# Mutations in a minibinder against an LCCL domain-containing protein

The target was an LCCL domain-containing protein from Rhodothermales, possibly represented here by a single domain.

Target sequence: MRRLSCALLLLASVAGCSSSDQAAPAVEVAQTVDATWSTDARVGREAMGRYAFVCSPNPPESDRGAIVWGSGPYTDDSSVCRAGVHAGAITYASGGRVVIEMRPGQEQYVGSVRNGVETEDYGSWGGSFAVVR

Starting binder sequence: MSSYKIDMEIYEIKRLDDDTISVKAFGTKIDDDGIATLDFEGILKNGRLFWNILESENADEDIYKIFYKEFKEIIKLLLQ

Structure prediction before any mutation:
Amino acid sequence: MRRLSCALLLLASVAGCSSSDQAAPAVEVAQTVDATWSTDARVGREAMGRYAFVCSPNPPESDRGAIVWGSGPYTDDSSVCRAGVHAGAITYASGGRVVIEMRPGQEQYVGSVRNGVETEDYGSWGGSFAVVR
Amino acid sequence: MSSYKIDMEIYEIKRLDDDTISVKAFGTKIDDDGIATLDFEGILKNGRLFWNILESENADEDIYKIFYKEFKEIIKLLLQ
Repeated sequence: MRRLSCALLLLASVAGCSSSDQAAPAVEVAQTVDATWSTDARVGREAMGRYAFVCSPNPPESDRGAIVWGSGPYTDDSSVCRAGVHAGAITYASGGRVVIEMRPGQEQYVGSVRNGVETEDYGSWGGSFAVVR
Repeated sequence: MSSYKIDMEIYEIKRLDDDTISVKAFGTKIDDDGIATLDFEGILKNGRLFWNILESENADEDIYKIFYKEFKEIIKLLLQ
């Protein structure tokens, strides 16, 4: 490789891409919610944007029954923490921070089984969210 | 009382086409705070249940979830 190519490597370092001086940036959110495993996304209806939900690790089986509709986006009355497991952002064992982005509603939501979570089908619902990792 | 009384009546079952069935039901939930009602439809298509609210009275979205769970149990029995 030529000497001028070394200057290009400096540009890559300045761009801060790859293994540079930054950890993965924290996702900026309008609000962080201390969630239960039944907490839904209704807090985000008044202001579109991103919201974080902190989910406890190892919920008991009795707390794993809250409904989730869709496969991303999910209806905004869905359990955020269980949607987070479905989307692969967290596990039941670890819990953790789930970041969602509020979206407009859809005319249909199709459920699926992902990461040990079964979600439900739904017709029209006026608000939704996507899980952002 | 820590519990509520819930009643649900299917009042229409209609085949819309060869693989689509409409089920309409009316639910009543009674507790110490009053009476909530929900009129709703489940569209059964290709093994999927698409639930739609037609009309409600004194019912918020937490109450919708209660009605949905009861309706799903009834649909499971119909599919046996």

All structures and binding effects described here were computed, not measured.

## 1. Positions 50 and 65

Valine in place of Phe50, with arginine in place of Lys65, was strongly disfavored by the calculation. In the starting design, the first baseline, Phe50 on strand 4 had rested against target Gln108, Asp121 and Tyr122. Lys65 on the helix had formed a salt bridge with target Asp40, packed against Trp69 and Asp77, and hydrogen-bonded to the Asp77 backbone. The candidate could not be docked reliably, so the loss could not be traced to either mutation.

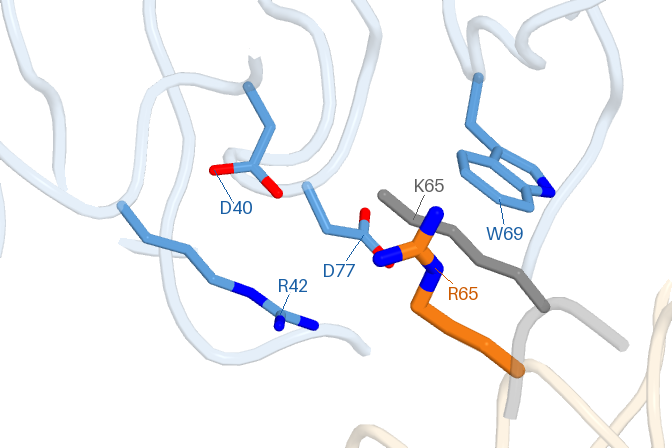
Arginine in place of Lys65 near target Asp40, Arg42, Trp69 and Asp77, with the old side chain gray, the new one orange and target residues blue. Dashes in these pictures mark polar contacts in a single prediction; the text follows the consensus of the predictions, so the two can differ.

## 2. Positions 62 and 65

With tyrosine in place of Asp62 and glutamate in place of Lys65, predicted binding was much weaker, and no dependable binding mode emerged. Both helix residues had formed salt bridges, Asp62 with target Arg42 and Lys65 with target Asp40. Removing one charge and reversing the other plausibly spoiled this pairing.

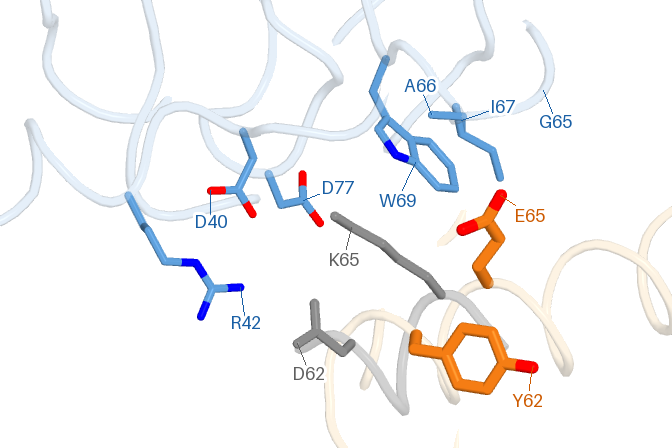
Tyrosine in place of Asp62 and glutamate in place of Lys65, with target Asp40, Arg42, Ile67, Trp69 and Asp77 among the residues drawn.

## 3. Positions 48 and 69

Histidine in place of Arg48, with phenylalanine in place of Lys69, was favored by the calculation and became the baseline. On strand 4, His48 kept the packing against target Val110 and Asp121. It hydrogen-bonded to Asp121, giving up the arginine's salt bridge there and its bond to the Gly111 backbone. On the helix, Lys69 had touched only target Ile67, whereas Phe69 also reached Trp69 and Glu120.

Elsewhere, binder Leu49 and Tyr68 gained hydrogen bonds to target Asp121, and binder Trp51 gained one to Tyr122. Binder Lys65 and Tyr68 lost theirs to target Asp77 and Glu120, respectively. An aromatic ring may suit the nonpolar Ile67 and Trp69 better than lysine, but neither mutation was tested alone.

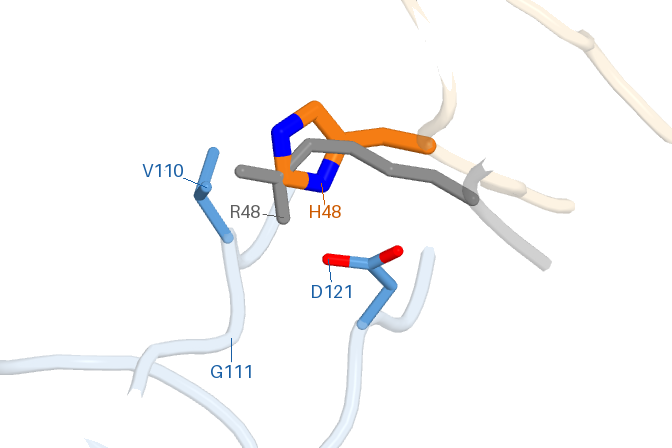
Histidine in place of Arg48, with target Val110, Gly111 and Asp121.

## 4. Position 50

Lysine in place of Phe50 gave weaker predicted binding. The phenyl ring had lain against target Gln108, Val110, Asp121 and Tyr122, and the lysine retained only Gln108. A slender, charged side chain probably covered this patch less well than a broad hydrophobic one.

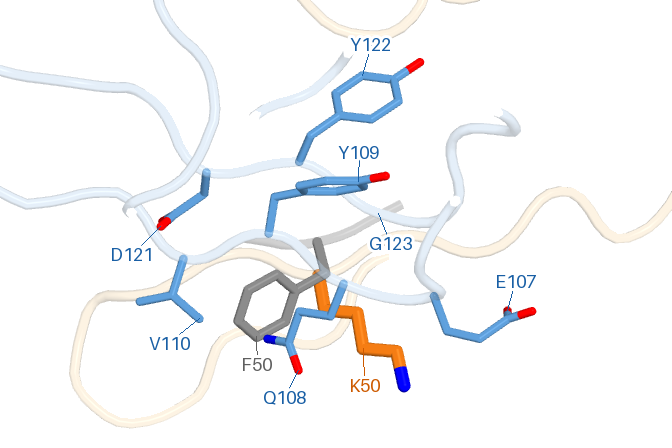
Lysine in place of Phe50, with target residues Glu107 to Val110 and Asp121 to Gly123.

## 5. Positions 49, 64 and 65

Isoleucine in place of Leu49, aspartate in place of Tyr64 and glutamate in place of Lys65 were together strongly disfavored by the calculation. In the baseline, the Leu49 backbone had hydrogen-bonded to target Asp121, while Tyr64 and Lys65 had leaned on target Trp125 and Trp69, respectively. The candidate's placement was too uncertain to interpret, though added negative charge near target Asp77 was a possible cause.

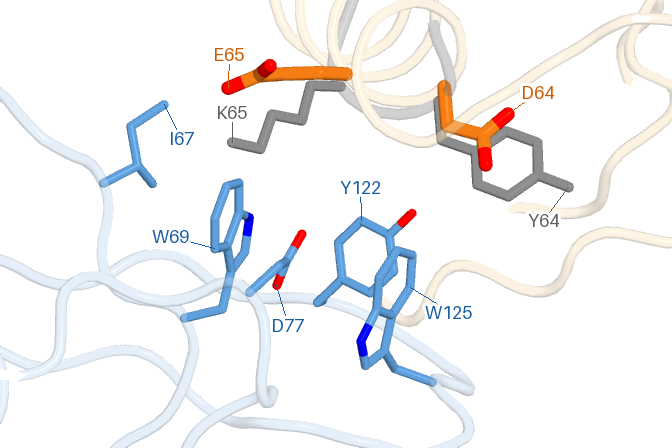
Aspartate in place of Tyr64 and glutamate in place of Lys65, laid onto the earlier design's pose with target Ile67, Trp69, Asp77, Tyr122 and Trp125.

## 6. Position 29

Predicted binding was stronger with leucine in place of Lys29, and the mutation was carried forward. Neither side chain at this strand 2 position made a lasting contact with the target. Binder Trp51 gained packing against target Gly123, which hinted at an indirect effect, but the contacts did not establish a cause.

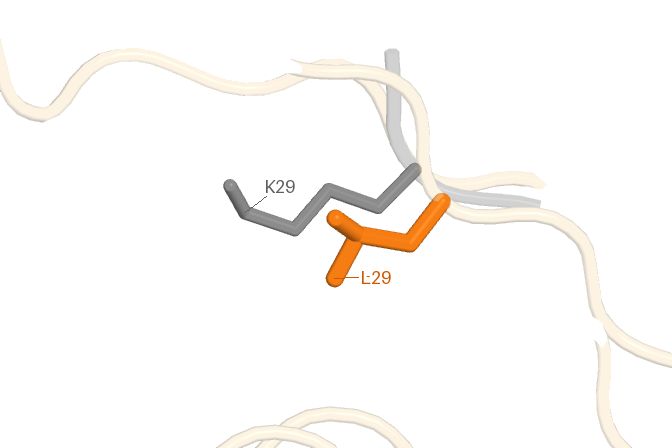
Leucine in place of Lys29, with no target residue close enough to draw.

## 7. Positions 61 and 62

Arginine in place of Glu61, with asparagine in place of Asp62, made predicted binding much weaker. Glu61 had formed salt bridges with target Arg42 and Arg45 and packed against Trp125, and Asp62 had also paired with Arg42. Arg61 reached target Asp40 and Asp77 but sat close to both arginines, while Asn62 held no stable contact.

Binder Lys65 also lost its salt bridge with target Asp77, and the contacts along strand 4 shifted. Exchanging attraction to the target's arginines for repulsion probably outweighed the new contacts.

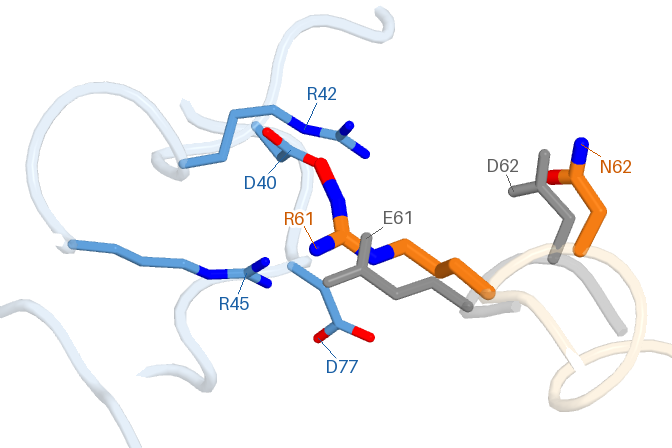
Arginine in place of Glu61 and asparagine in place of Asp62, with the old binder laid onto the new pose beside target Asp40, Arg42, Arg45 and Asp77.

## 8. Position 18

Glutamate in place of Asp18 left predicted binding about the same, and the baseline was retained. The mutation lengthened an acidic side chain in a binder loop that did not engage the target at this position.

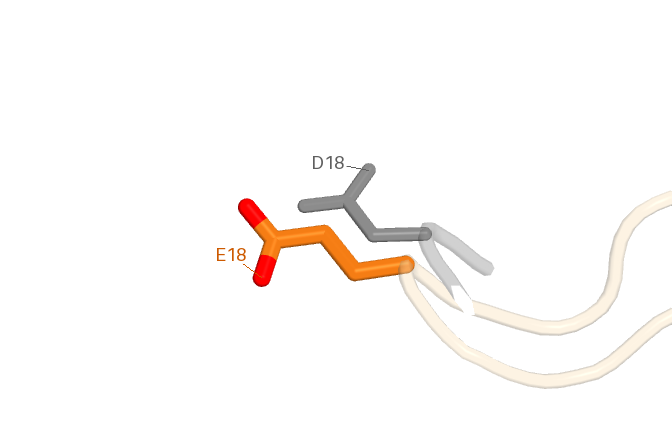
Glutamate in place of Asp18, with no target residue within drawing range.

## 9. Position 19

The calculation was essentially indifferent to asparagine in place of Asp19, which was not adopted. Neither residue contacted the target consistently, suggesting that the charge at this loop position mattered little.

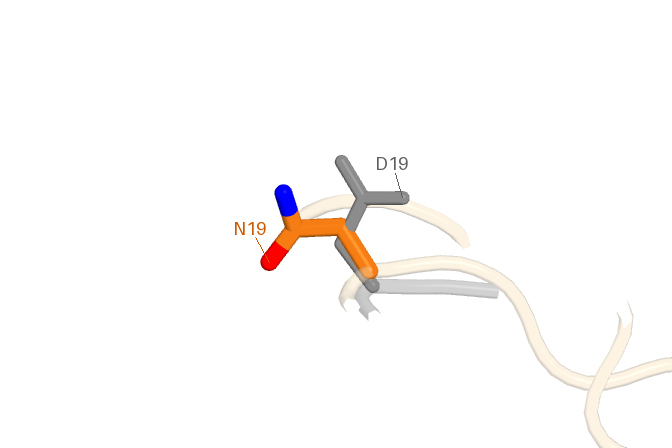
Asparagine in place of Asp19, with no target residue near enough to show.

## 10. Position 65

Glutamate in place of Lys65, this time alone, was strongly disfavored by the calculation. The baseline lysine had lain against target Trp69, Tyr122 and Trp125 and formed a salt bridge with Asp77. Glutamate would bring a like charge toward that aspartate, which may be why no reliable complex was obtained. The same mutation could have been enough to account for candidates 2 and 5, although their other mutations may have contributed.

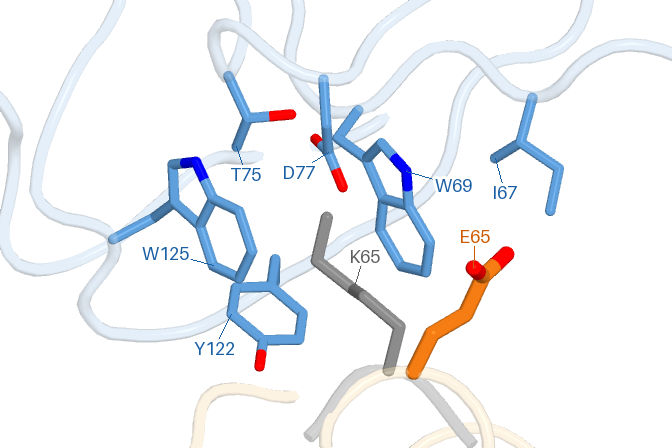
Glutamate in place of Lys65, laid onto the earlier design's pose with target Ile67, Trp69, Thr75, Asp77, Tyr122 and Trp125.

## 11. Positions 16, 52 and 73

Isoleucine in place of Leu16, lysine in place of Asn52 and lysine in place of Glu73 together gave stronger predicted binding, and all three entered the baseline. Asn52 on strand 4 had only grazed target Glu107 and Ser124, and Lys52 made no persistent contact. Neither did position 16 on strand 1 or position 73 on the helix, before or after. The added positive charge might have complemented the target's acidic residues at a distance, but the contacts did not explain the gain.

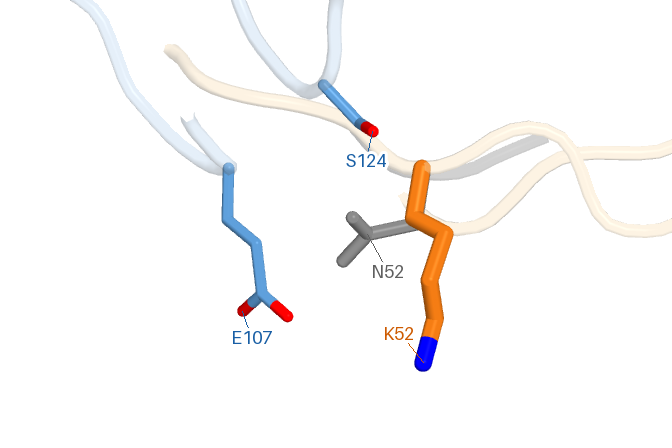
Lysine in place of Asn52, with target Glu107 and Ser124.

## 12. Positions 61 and 69

The calculation strongly disfavored serine in place of Glu61 combined with arginine in place of Phe69. Ser61 still touched target Trp125 but lost the salt bridges to Arg42 and Arg45. Phe69 had packed against target Ile67 and Trp69, whereas Arg69 only brushed Ile67, and binder Tyr68 also lost contact with target Trp69. Both charge pairing and hydrophobic packing were reduced, and either could have driven the result.

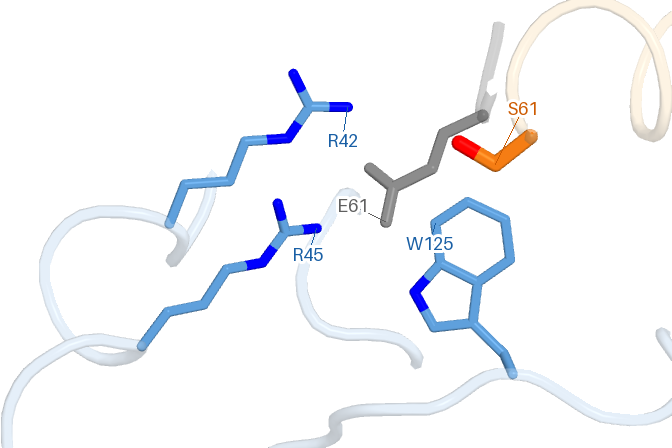
Serine in place of Glu61, with target Arg42, Arg45 and Trp125.

## 13. Position 77

With glutamate in place of the binder's Leu77, predicted binding was largely unchanged, so the baseline stood. This helix position had no regular contact with the target in either form, which probably explained its tolerance of a new charge.

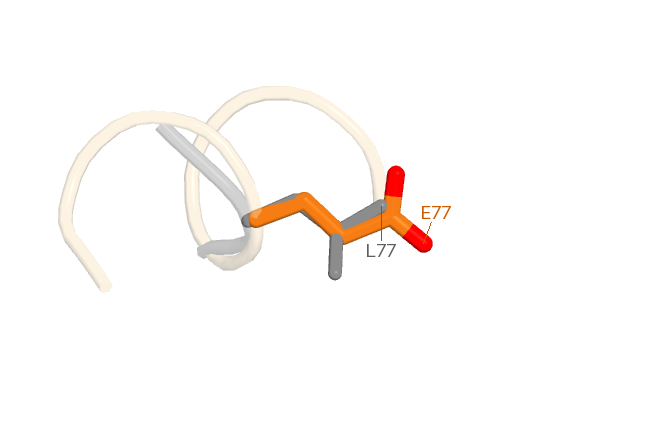
Glutamate in place of binder Leu77, with no target residue close enough to draw.

## 14. Position 72

Predicted binding was much weaker with glutamate in place of Lys72. The lysine, on the helix, had formed a salt bridge with target Glu120, and the mutation left like charges side by side. As the only change, it pointed to charge complementarity with Glu120 as an important part of the modelled interface.

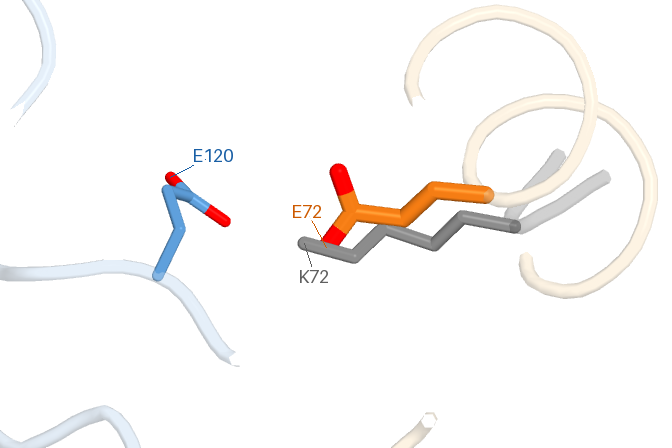
Glutamate in place of Lys72, with target Glu120.

## 15. Position 55

Serine in place of Glu55 was about neutral in the calculation and was not kept. Although strand 4 supplied several interface residues, neither side chain at this position stayed in contact with the target.

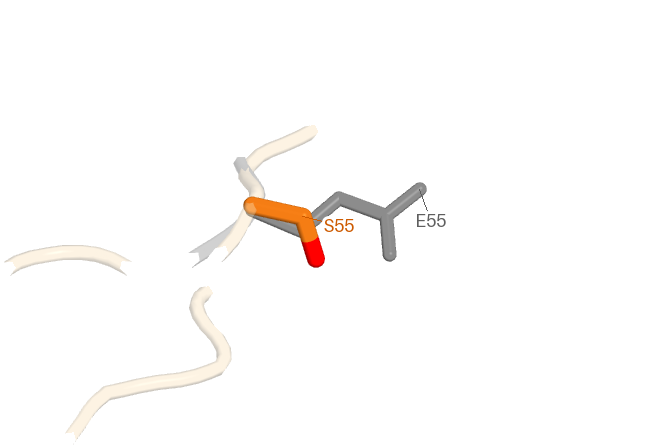
Serine in place of Glu55, with no target residue within drawing range.

## 16. Position 65

Glutamine in place of Lys65 led to much weaker predicted binding. It kept the contact with target Trp69 but lost those with Tyr122 and Trp125, along with the salt bridge to Asp77. Avoiding a negative charge was therefore not enough. The site appeared to need lysine's reach along the aromatic rings, its positive charge, or both.

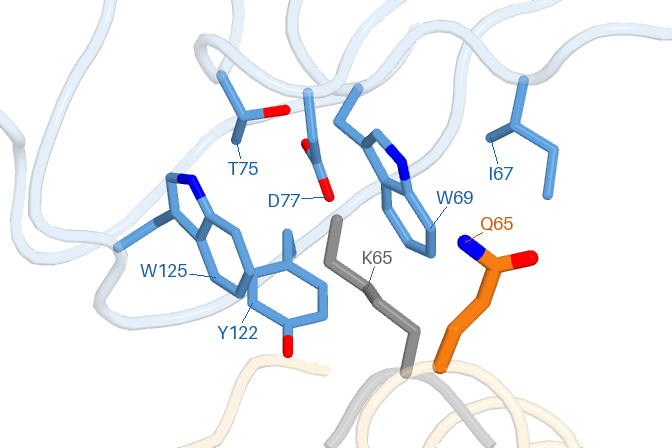
Glutamine in place of Lys65, with target Ile67, Trp69, Thr75, Asp77, Tyr122 and Trp125.

## 17. Positions 43, 53 and 77

Threonine in place of Ile43, proline in place of Ile53 and glutamate in place of binder Leu77 had little combined effect on predicted binding, and none was adopted. Pro53 on strand 4 lightly touched target Ser124, while position 43 on strand 3 and position 77 on the helix remained without lasting contacts. Proline often disrupts strands, but no net penalty was evident here.

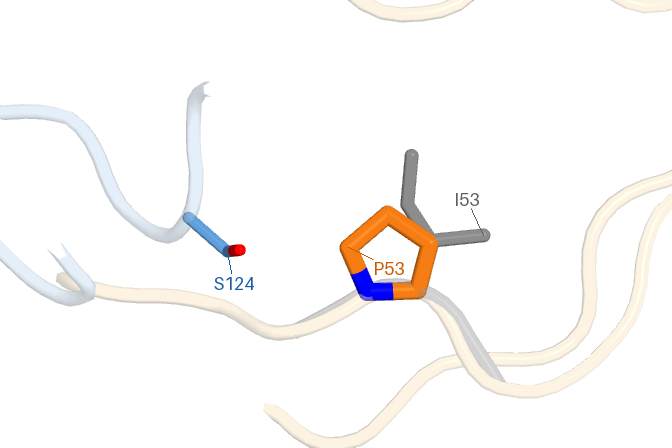
Proline in place of Ile53, with target Ser124.

## The final design

Candidate 11 was the best design overall. It differed from the start by Ile16, Leu29, His48, Lys52, Phe69 and Lys73. Its predicted binding was much stronger than that of the starting design, and its interface was modelled with confidence.

Final binder sequence: MSSYKIDMEIYEIKRIDDDTISVKAFGTLIDDDGIATLDFEGILKNGHLFWKILESENADEDIYKIFYFEFKKIIKLLLQ

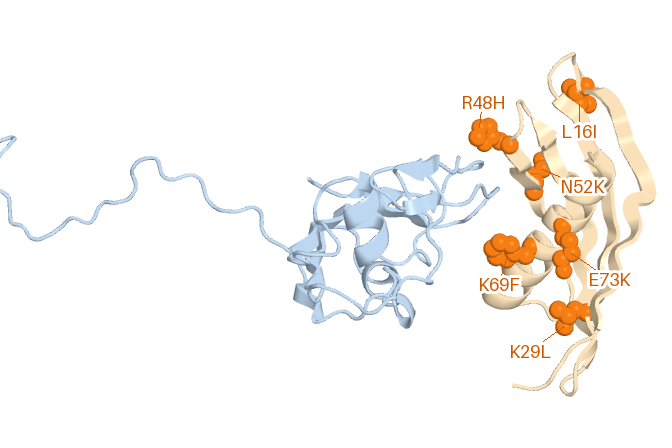
The final complex, with the target pale blue, the binder pale orange and side chains that differ from the start as orange spheres.

## What the predictions favored

On the binder's helix, the predictions favored charges matched to the target: glutamate at 61 facing Arg42 and Arg45, lysine at 65 facing Asp77 among aromatic rings, and lysine at 72 facing Glu120. Single mutations supported positions 65 and 72, while the evidence for 61 came from paired mutations. Aromatic residues completed this face, with binder Tyr68 against target Trp69, Asp121 and Tyr122, and binder Phe69 against target Ile67 and Trp69.

On strand 4, the calculation preferred phenylalanine at 50, over target Gln108 and Val110. The best design also bonded to target Asp121 through His48 and the Leu49 backbone, while its Trp51 packed against target Tyr122 and Gly123 and paired backbones with Ser124.

The changes to avoid, according to the predictions, were lysine at 50, glutamate or glutamine at 65, glutamate at 72, and probably any loss of the acid at 61. Mutations without steady target contacts were often neutral, but some were favored and carried forward, so contacts alone did not account for every predicted gain.